Reading a helical minibinder against a rhodanese domain, one mutation at a time

The starting design is a 69-residue minibinder, a small all-in-one protein built mostly from helices. Its target is a rhodanese domain-containing protein from Eubacteriales, and the sequence used may be only one domain of it.

Target sequence: MKLLLKKYLIKYEDIKDEITVDVRTKEQYSENNVFKYNIPIMTKEEHDFLHRHLFWAEVIVIYGMIKNIKEITKDLIRVSHNKTKALIIGCSKGRLRSPTMWAYAKLIGINAKVLENGILGIKKY
Starting design: NPKEEKERLFQFFYNLFKRALEFLALFKESPIARRTFAEIAKKGYEFFLKNYGLKKAEIFRKEAIRLAN

The design lies across a largely helical surface of the target, and two of its helices do most of the work. Helix 1 runs along target residues L3, Y8, E58, I62, A103, K106 and L107. Its L9, F12, F13, L16 and F17 supply greasy contacts, while E5 forms an H-bond to Y8 and a salt bridge with K106. Helix 2 adds E39, I40, K43, F47, N51 and Y52, which reach Y63, I66, I69, Y104 and L107 of the target. So the surface is oily with charges around it. No laboratory measurements were made: the structures and the binding effects described here are all computational predictions.

Each variant below is compared with the reference, meaning the best design so far. A mutation is carried forward only when its variant becomes the new reference. Try to guess each answer before reading it.

Q: L9 sits on helix 1 of the binder, against target residues L3, A103, K106 and L107. What does L9Y do?

A: This variant is expected to be a much weaker binder, so the starting design remains the reference. Y9 still meets K106 and L107 but no longer touches L3 or A103. Elsewhere, the salt bridge from E5 to K106 disappears, as does the contact between F47 and I69. A likely reason is that tyrosine is bulkier and more polar than leucine, and suits this greasy spot less well.

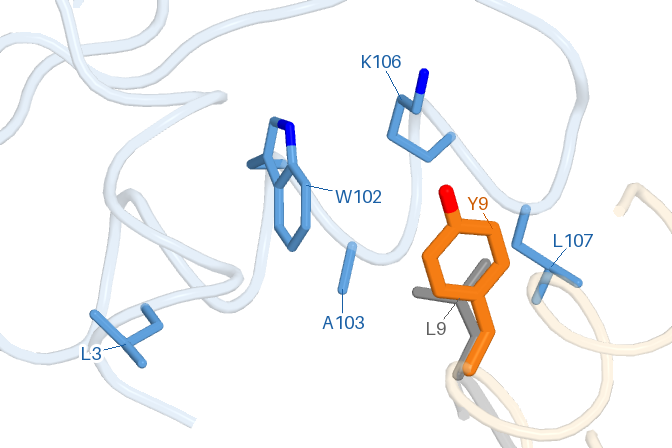
L9Y in close-up, with the old side chain in gray, the new one in orange and target residues L3, W102, A103, K106 and L107 in blue. In every panel, a dashed line is a polar contact in that particular model; some don't hold up in repeat predictions, and the text doesn't count them.

Q: E5, near the start of helix 1, makes an H-bond to Y8 of the target and a salt bridge with K106. What happens with E5Q, which keeps the size but removes the charge?

A: Predicted affinity falls sharply, and the reference does not change. The model gives no dependable placement for this variant, so no new contacts can be read from it. The plainest inference is that the negative charge matters: glutamine can still form H-bonds, but it cannot form a salt bridge with a lysine.

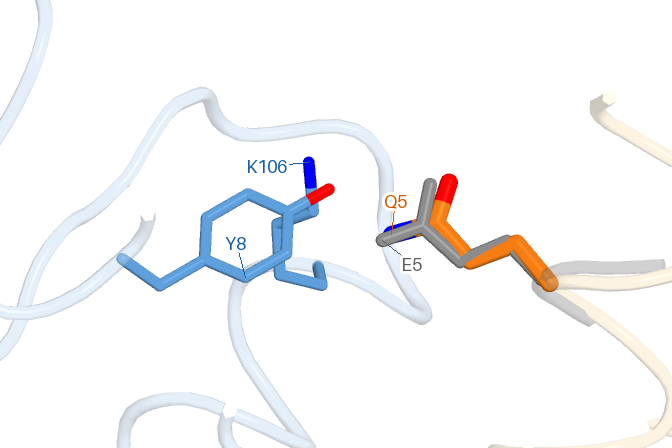
E5Q laid onto the earlier design's pose, with target residues Y8 and K106.

Q: Y52 lies towards the end of the binder's helix 2, against L107 of the target. What does Y52F do, given that it removes only a hydroxyl group?

A: The mutation is predicted to improve binding, and the variant becomes the new reference. F52 keeps the contact with L107, and F17 on helix 1 gains one with M65. Phenylalanine is less polar than tyrosine, which probably suits a leucine neighbor better.

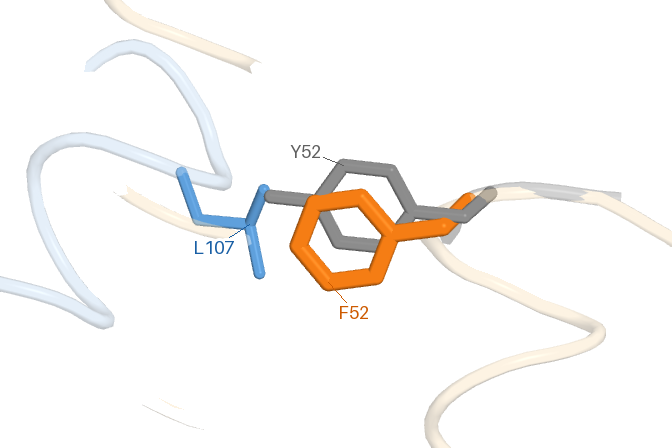
Y52F beside target residue L107.

Q: Two mutations come together here, L9K and F52L. L9 touches L3, A103, K106 and L107 of the target, and F52 touches L107. How does the pair fare?

A: The modelled interaction gets much weaker, and the reference stays in place. Again the predicted pose is too uncertain to give contacts. Lysine at position 9 would put a positive charge close to the target's K106, which is a plausible problem, but this variant alone cannot divide the blame between the two mutations.

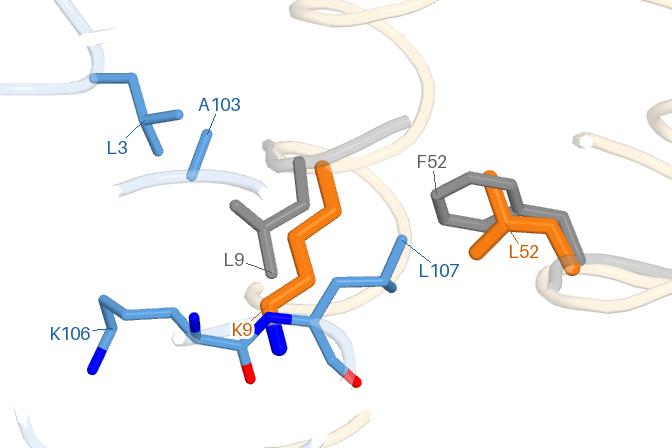
L9K and F52L laid onto the earlier design's pose, with target residues L3, A103, K106 and L107.

Q: F23, on helix 1, rests against L54, W56 and V59 of the target, with the acidic E58 nearby. R61, on helix 3, has no steady contact with the target. What do F23K and R61L do together?

A: This variant is expected to be a stronger binder, and both mutations are carried into the new reference. K23 forms a salt bridge with E58, its side chain makes an H-bond to the backbone of F55, and it also lies against F55 and W56. L61 still has no steady target contact. A few neighbors shift too: E5 gains L4, for example, while T36 loses Y63. Opposite charges at K23 and E58 offer a likely reason, though the two mutations were not tested apart.

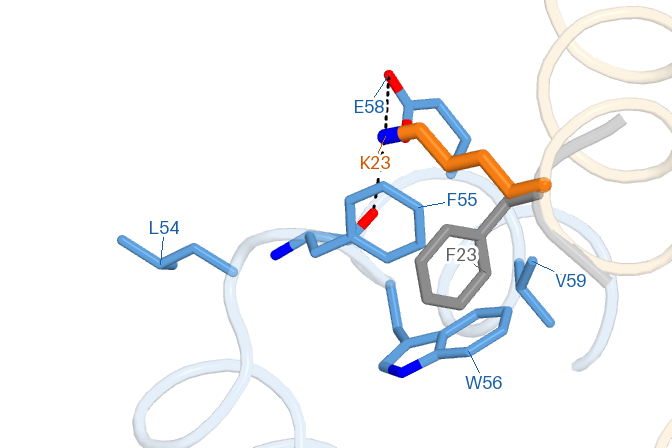
F23K among target residues L54, F55, W56, E58 and V59.

Q: N51 and F52 are neighbors on helix 2, and both touch L107 of the target. What follows from N51Q with F52I?

A: The pair is predicted to be harmless, with no real gain, so the reference is kept. Q51 and I52 both still touch L107, although F17 loses its contact with M65. It seems that another greasy side chain can serve at position 52, and that a slightly longer amide is tolerated at 51.

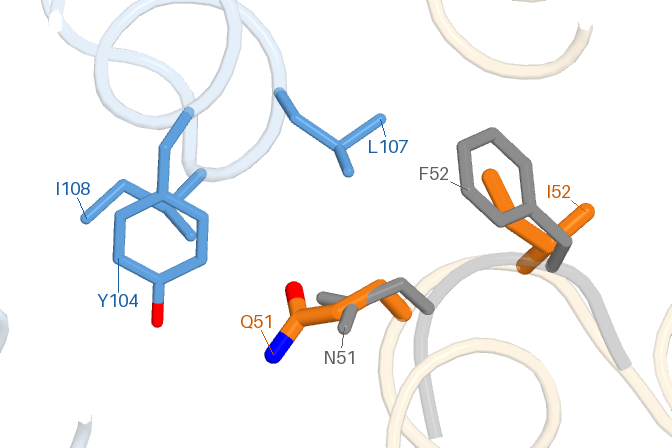
N51Q and F52I, with target residues Y104, L107 and I108.

Q: R8, on helix 1, touches L4 near the start of the target. What does the charge reversal R8E do?

A: Predicted affinity stays about level, and the reference stands. E8 keeps the contact with L4, and its side chain adds an H-bond to the backbone of M1. That extra bond brings no predicted benefit, and the contacts do not show why.

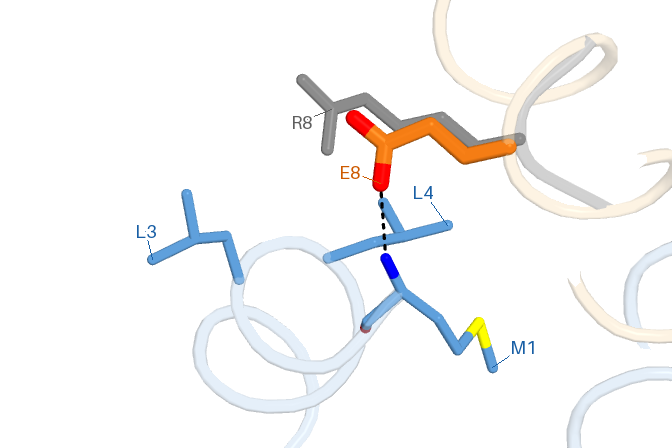
R8E near target residues M1, L3 and L4.

Q: F17, midway along helix 1, sits against I62, M65 and I66 of the target. What does F17Y do by adding a hydroxyl group?

A: Binding is predicted to be essentially unchanged, so the mutation is not carried forward. Y17 keeps I62 but loses M65 and I66. Other residues rearrange: F12 picks up P99 and K6 picks up L107, while F13 lets go of M65. The new contacts may offset the lost ones.

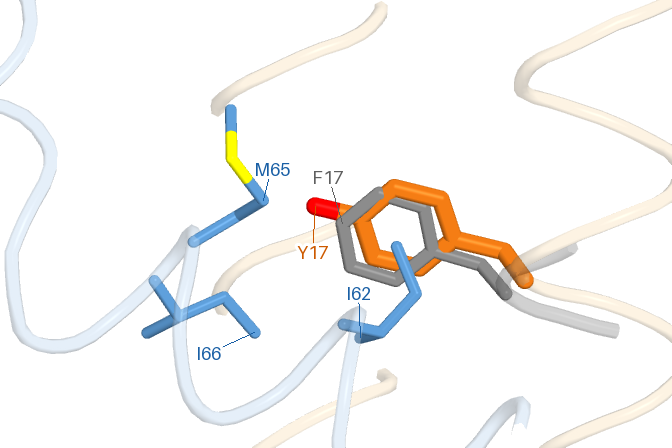
F17Y with target residues I62, M65 and I66.

Q: L16, also on helix 1, touches E58 and I62 of the target. What does L16R do, bringing a long, positively charged side chain close to an acid?

A: The modelled interaction is neither clearly stronger nor clearly weaker, and the reference remains. R16 keeps I62 but not the contact with E58, and no salt bridge appears. L9 and F12 both gain L3, while A20 loses E58. An opposite charge nearby does not guarantee a pairing.

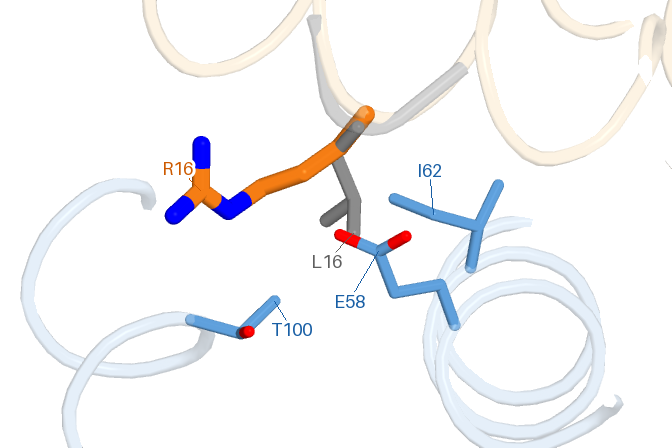
L16R with target residues E58, I62 and T100.

Q: E5 now touches L4, Y8 and K106 of the target, with its H-bond to Y8 and salt bridge with K106 in place. F47, on helix 2, fits against M65, I69, Y104 and L107. What do E5W and F47V do together?

A: Together they are predicted to impair binding severely, and the reference is unchanged. The model finds no trustworthy pose, so the new contacts are unknown. Tryptophan cannot replace the charge of E5, and valine is much smaller than phenylalanine. Either change could be costly, and the pair does not show which one matters more.

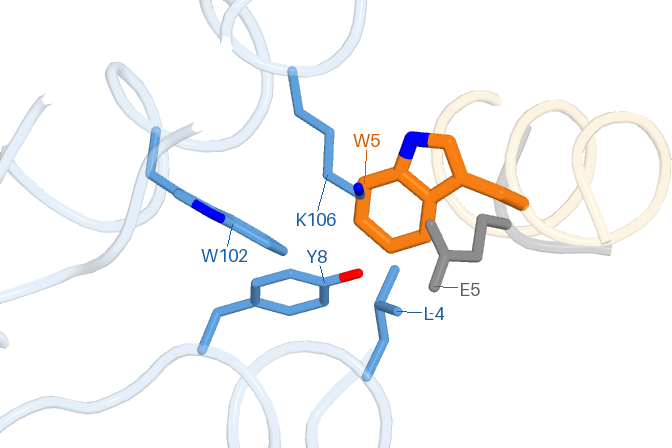
E5W laid onto the earlier design's pose, with target residues L4, Y8, W102 and K106.

Q: E39 is on helix 2. In the reference it touches Y63 of the target, without the H-bond to Y63 or the salt bridge with K67 seen in the starting design. What does E39Y do?

A: Here the modelled interaction gets stronger, and the variant becomes the new reference. Y39 keeps Y63 and adds I66, although R19 loses its salt bridge with E58. A large aromatic side chain probably suits the tyrosine and isoleucine here better than a charged one.

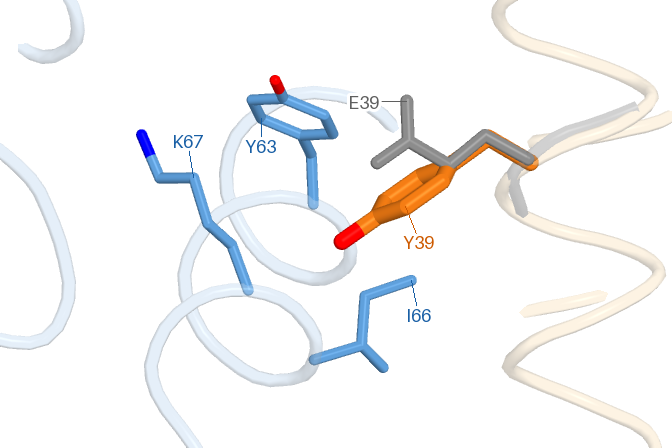
E39Y with target residues Y63, I66 and K67.

Q: K43, further along helix 2, touches only I66 of the target. What does K43E do by reversing the charge?

A: The swap is predicted to be harmless, and the reference holds. E43 touches I66 just as K43 did. With no charged partner on the target in contact, the sign of the charge seems to matter little.

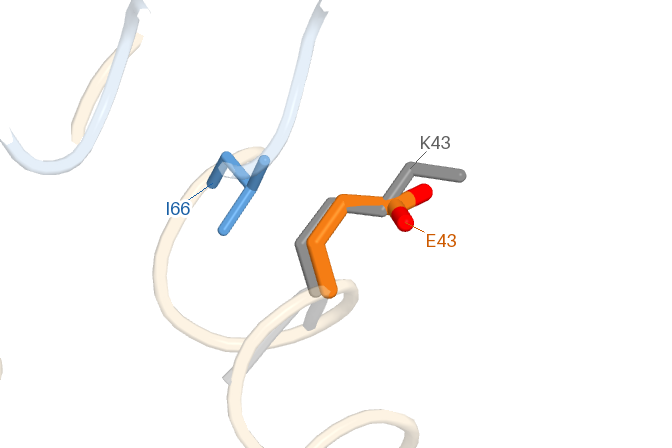
K43E beside target residue I66.

Q: F13, on helix 1, reaches M65, A103, Y104 and L107 of the target. What does F13I do by replacing a broad ring with a smaller greasy side chain?

A: Predicted affinity hardly moves, and the reference is retained. I13 keeps only A103. F12 exchanges T100 for P99, L16 gains T100 and F27 gains F55, while F17 and F47 both lose M65. Those gains may make up for the losses, but the contacts alone do not settle it.

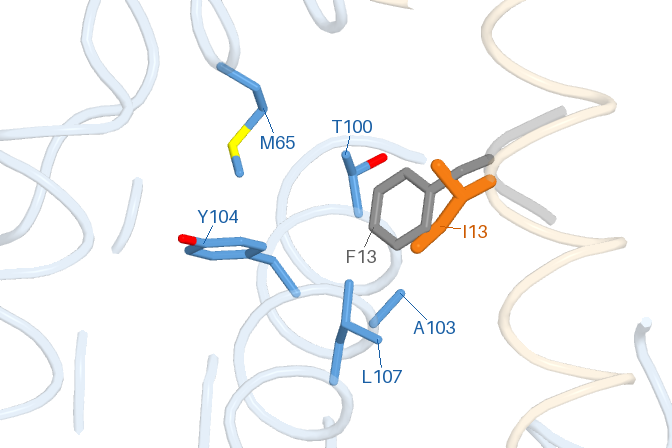
F13I with target residues M65, T100, A103, Y104 and L107.

Q: L9 now touches A103, K106 and L107 of the target, and F17 touches I62, M65 and I66. What do L9M and F17L do together, given that every side chain involved is greasy?

A: This variant is expected to be a weaker binder, so neither mutation is kept. M9 loses A103, and L17 keeps only I62. F13 and F47 also lose M65. Greasy character alone may not be enough here, and size and shape probably count as well, but the pair does not separate the two effects.

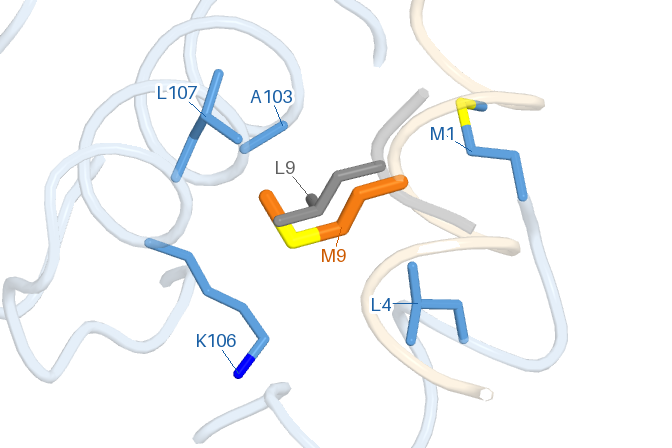
L9M with target residues M1, L4, A103, K106 and L107.

Q: L16 touches E58 and I62 of the target, and A20, one turn further along helix 1, touches E58 and V59. What do L16K and A20T do together?

A: No clear change in binding is predicted, and the reference stays. K16 keeps both contacts and adds a salt bridge with E58, while T20 keeps only V59. R19 also loses E58, so the new salt bridge may be offset by what goes missing around it.

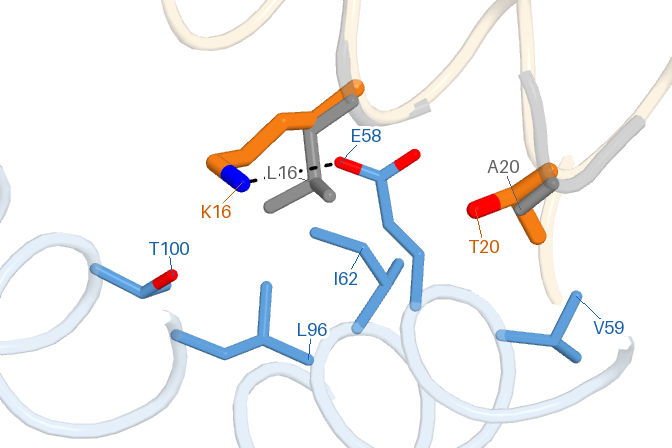
L16K and A20T with target residues E58, V59, I62, L96 and T100.

Q: A20 touches E58 and V59 of the target. What does the small, polar change A20S do by itself?

A: The mutation is predicted to be neutral, and the reference is not replaced. The side chain of S20 makes H-bonds to the backbone of E58 and V59 and still touches V59, while F17 loses M65. The added H-bonds may be balanced by the cost of burying a polar group.

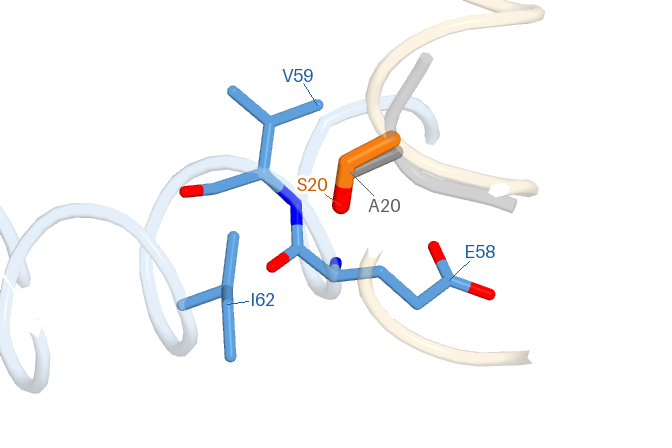
A20S with target residues E58, V59 and I62.

The best design overall is therefore the variant that introduced E39Y, which also carries Y52F, F23K and R61L. It is predicted to bind far better than the starting design.

Final design: NPKEEKERLFQFFYNLFKRALEKLALFKESPIARRTFAYIAKKGYEFFLKNFGLKKAEIFLKEAIRLAN

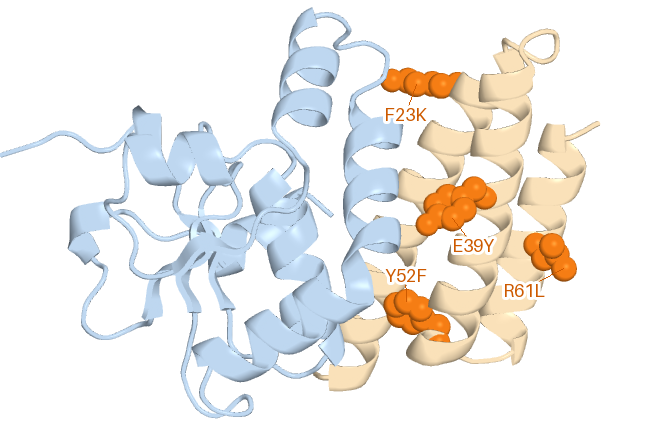
The whole final complex, with the target in pale blue, the binder in pale orange, and the side chains that differ from the start as orange spheres.

What does this target want from a binder? The predictions favor a negative charge at position 5, facing Y8 and K106: losing it in E5Q is costly, and E5W fails too, though alongside F47V. Position 9 favors leucine, which sits against A103, K106 and L107. Tyrosine there is harmful, and lysine and methionine appear only in weaker pairs.

Position 23 appears to favor a positive charge that can reach E58, with some doubt because R61L came with it. Position 39 favors a broad aromatic side chain against Y63 and I66. Position 52 favors a greasy one against L107: phenylalanine improves on tyrosine, and isoleucine, tested with N51Q, does about as well.

Other positions are more forgiving. Predictions barely change with R8E, F17Y, L16R, K43E, F13I or A20S, so new H-bonds or charges there are not gains in themselves. What to avoid is removing the charge at position 5 or putting a bulky polar side chain at position 9. Changes at F47 and F17L deserve caution, since each was tried only within a weaker pair.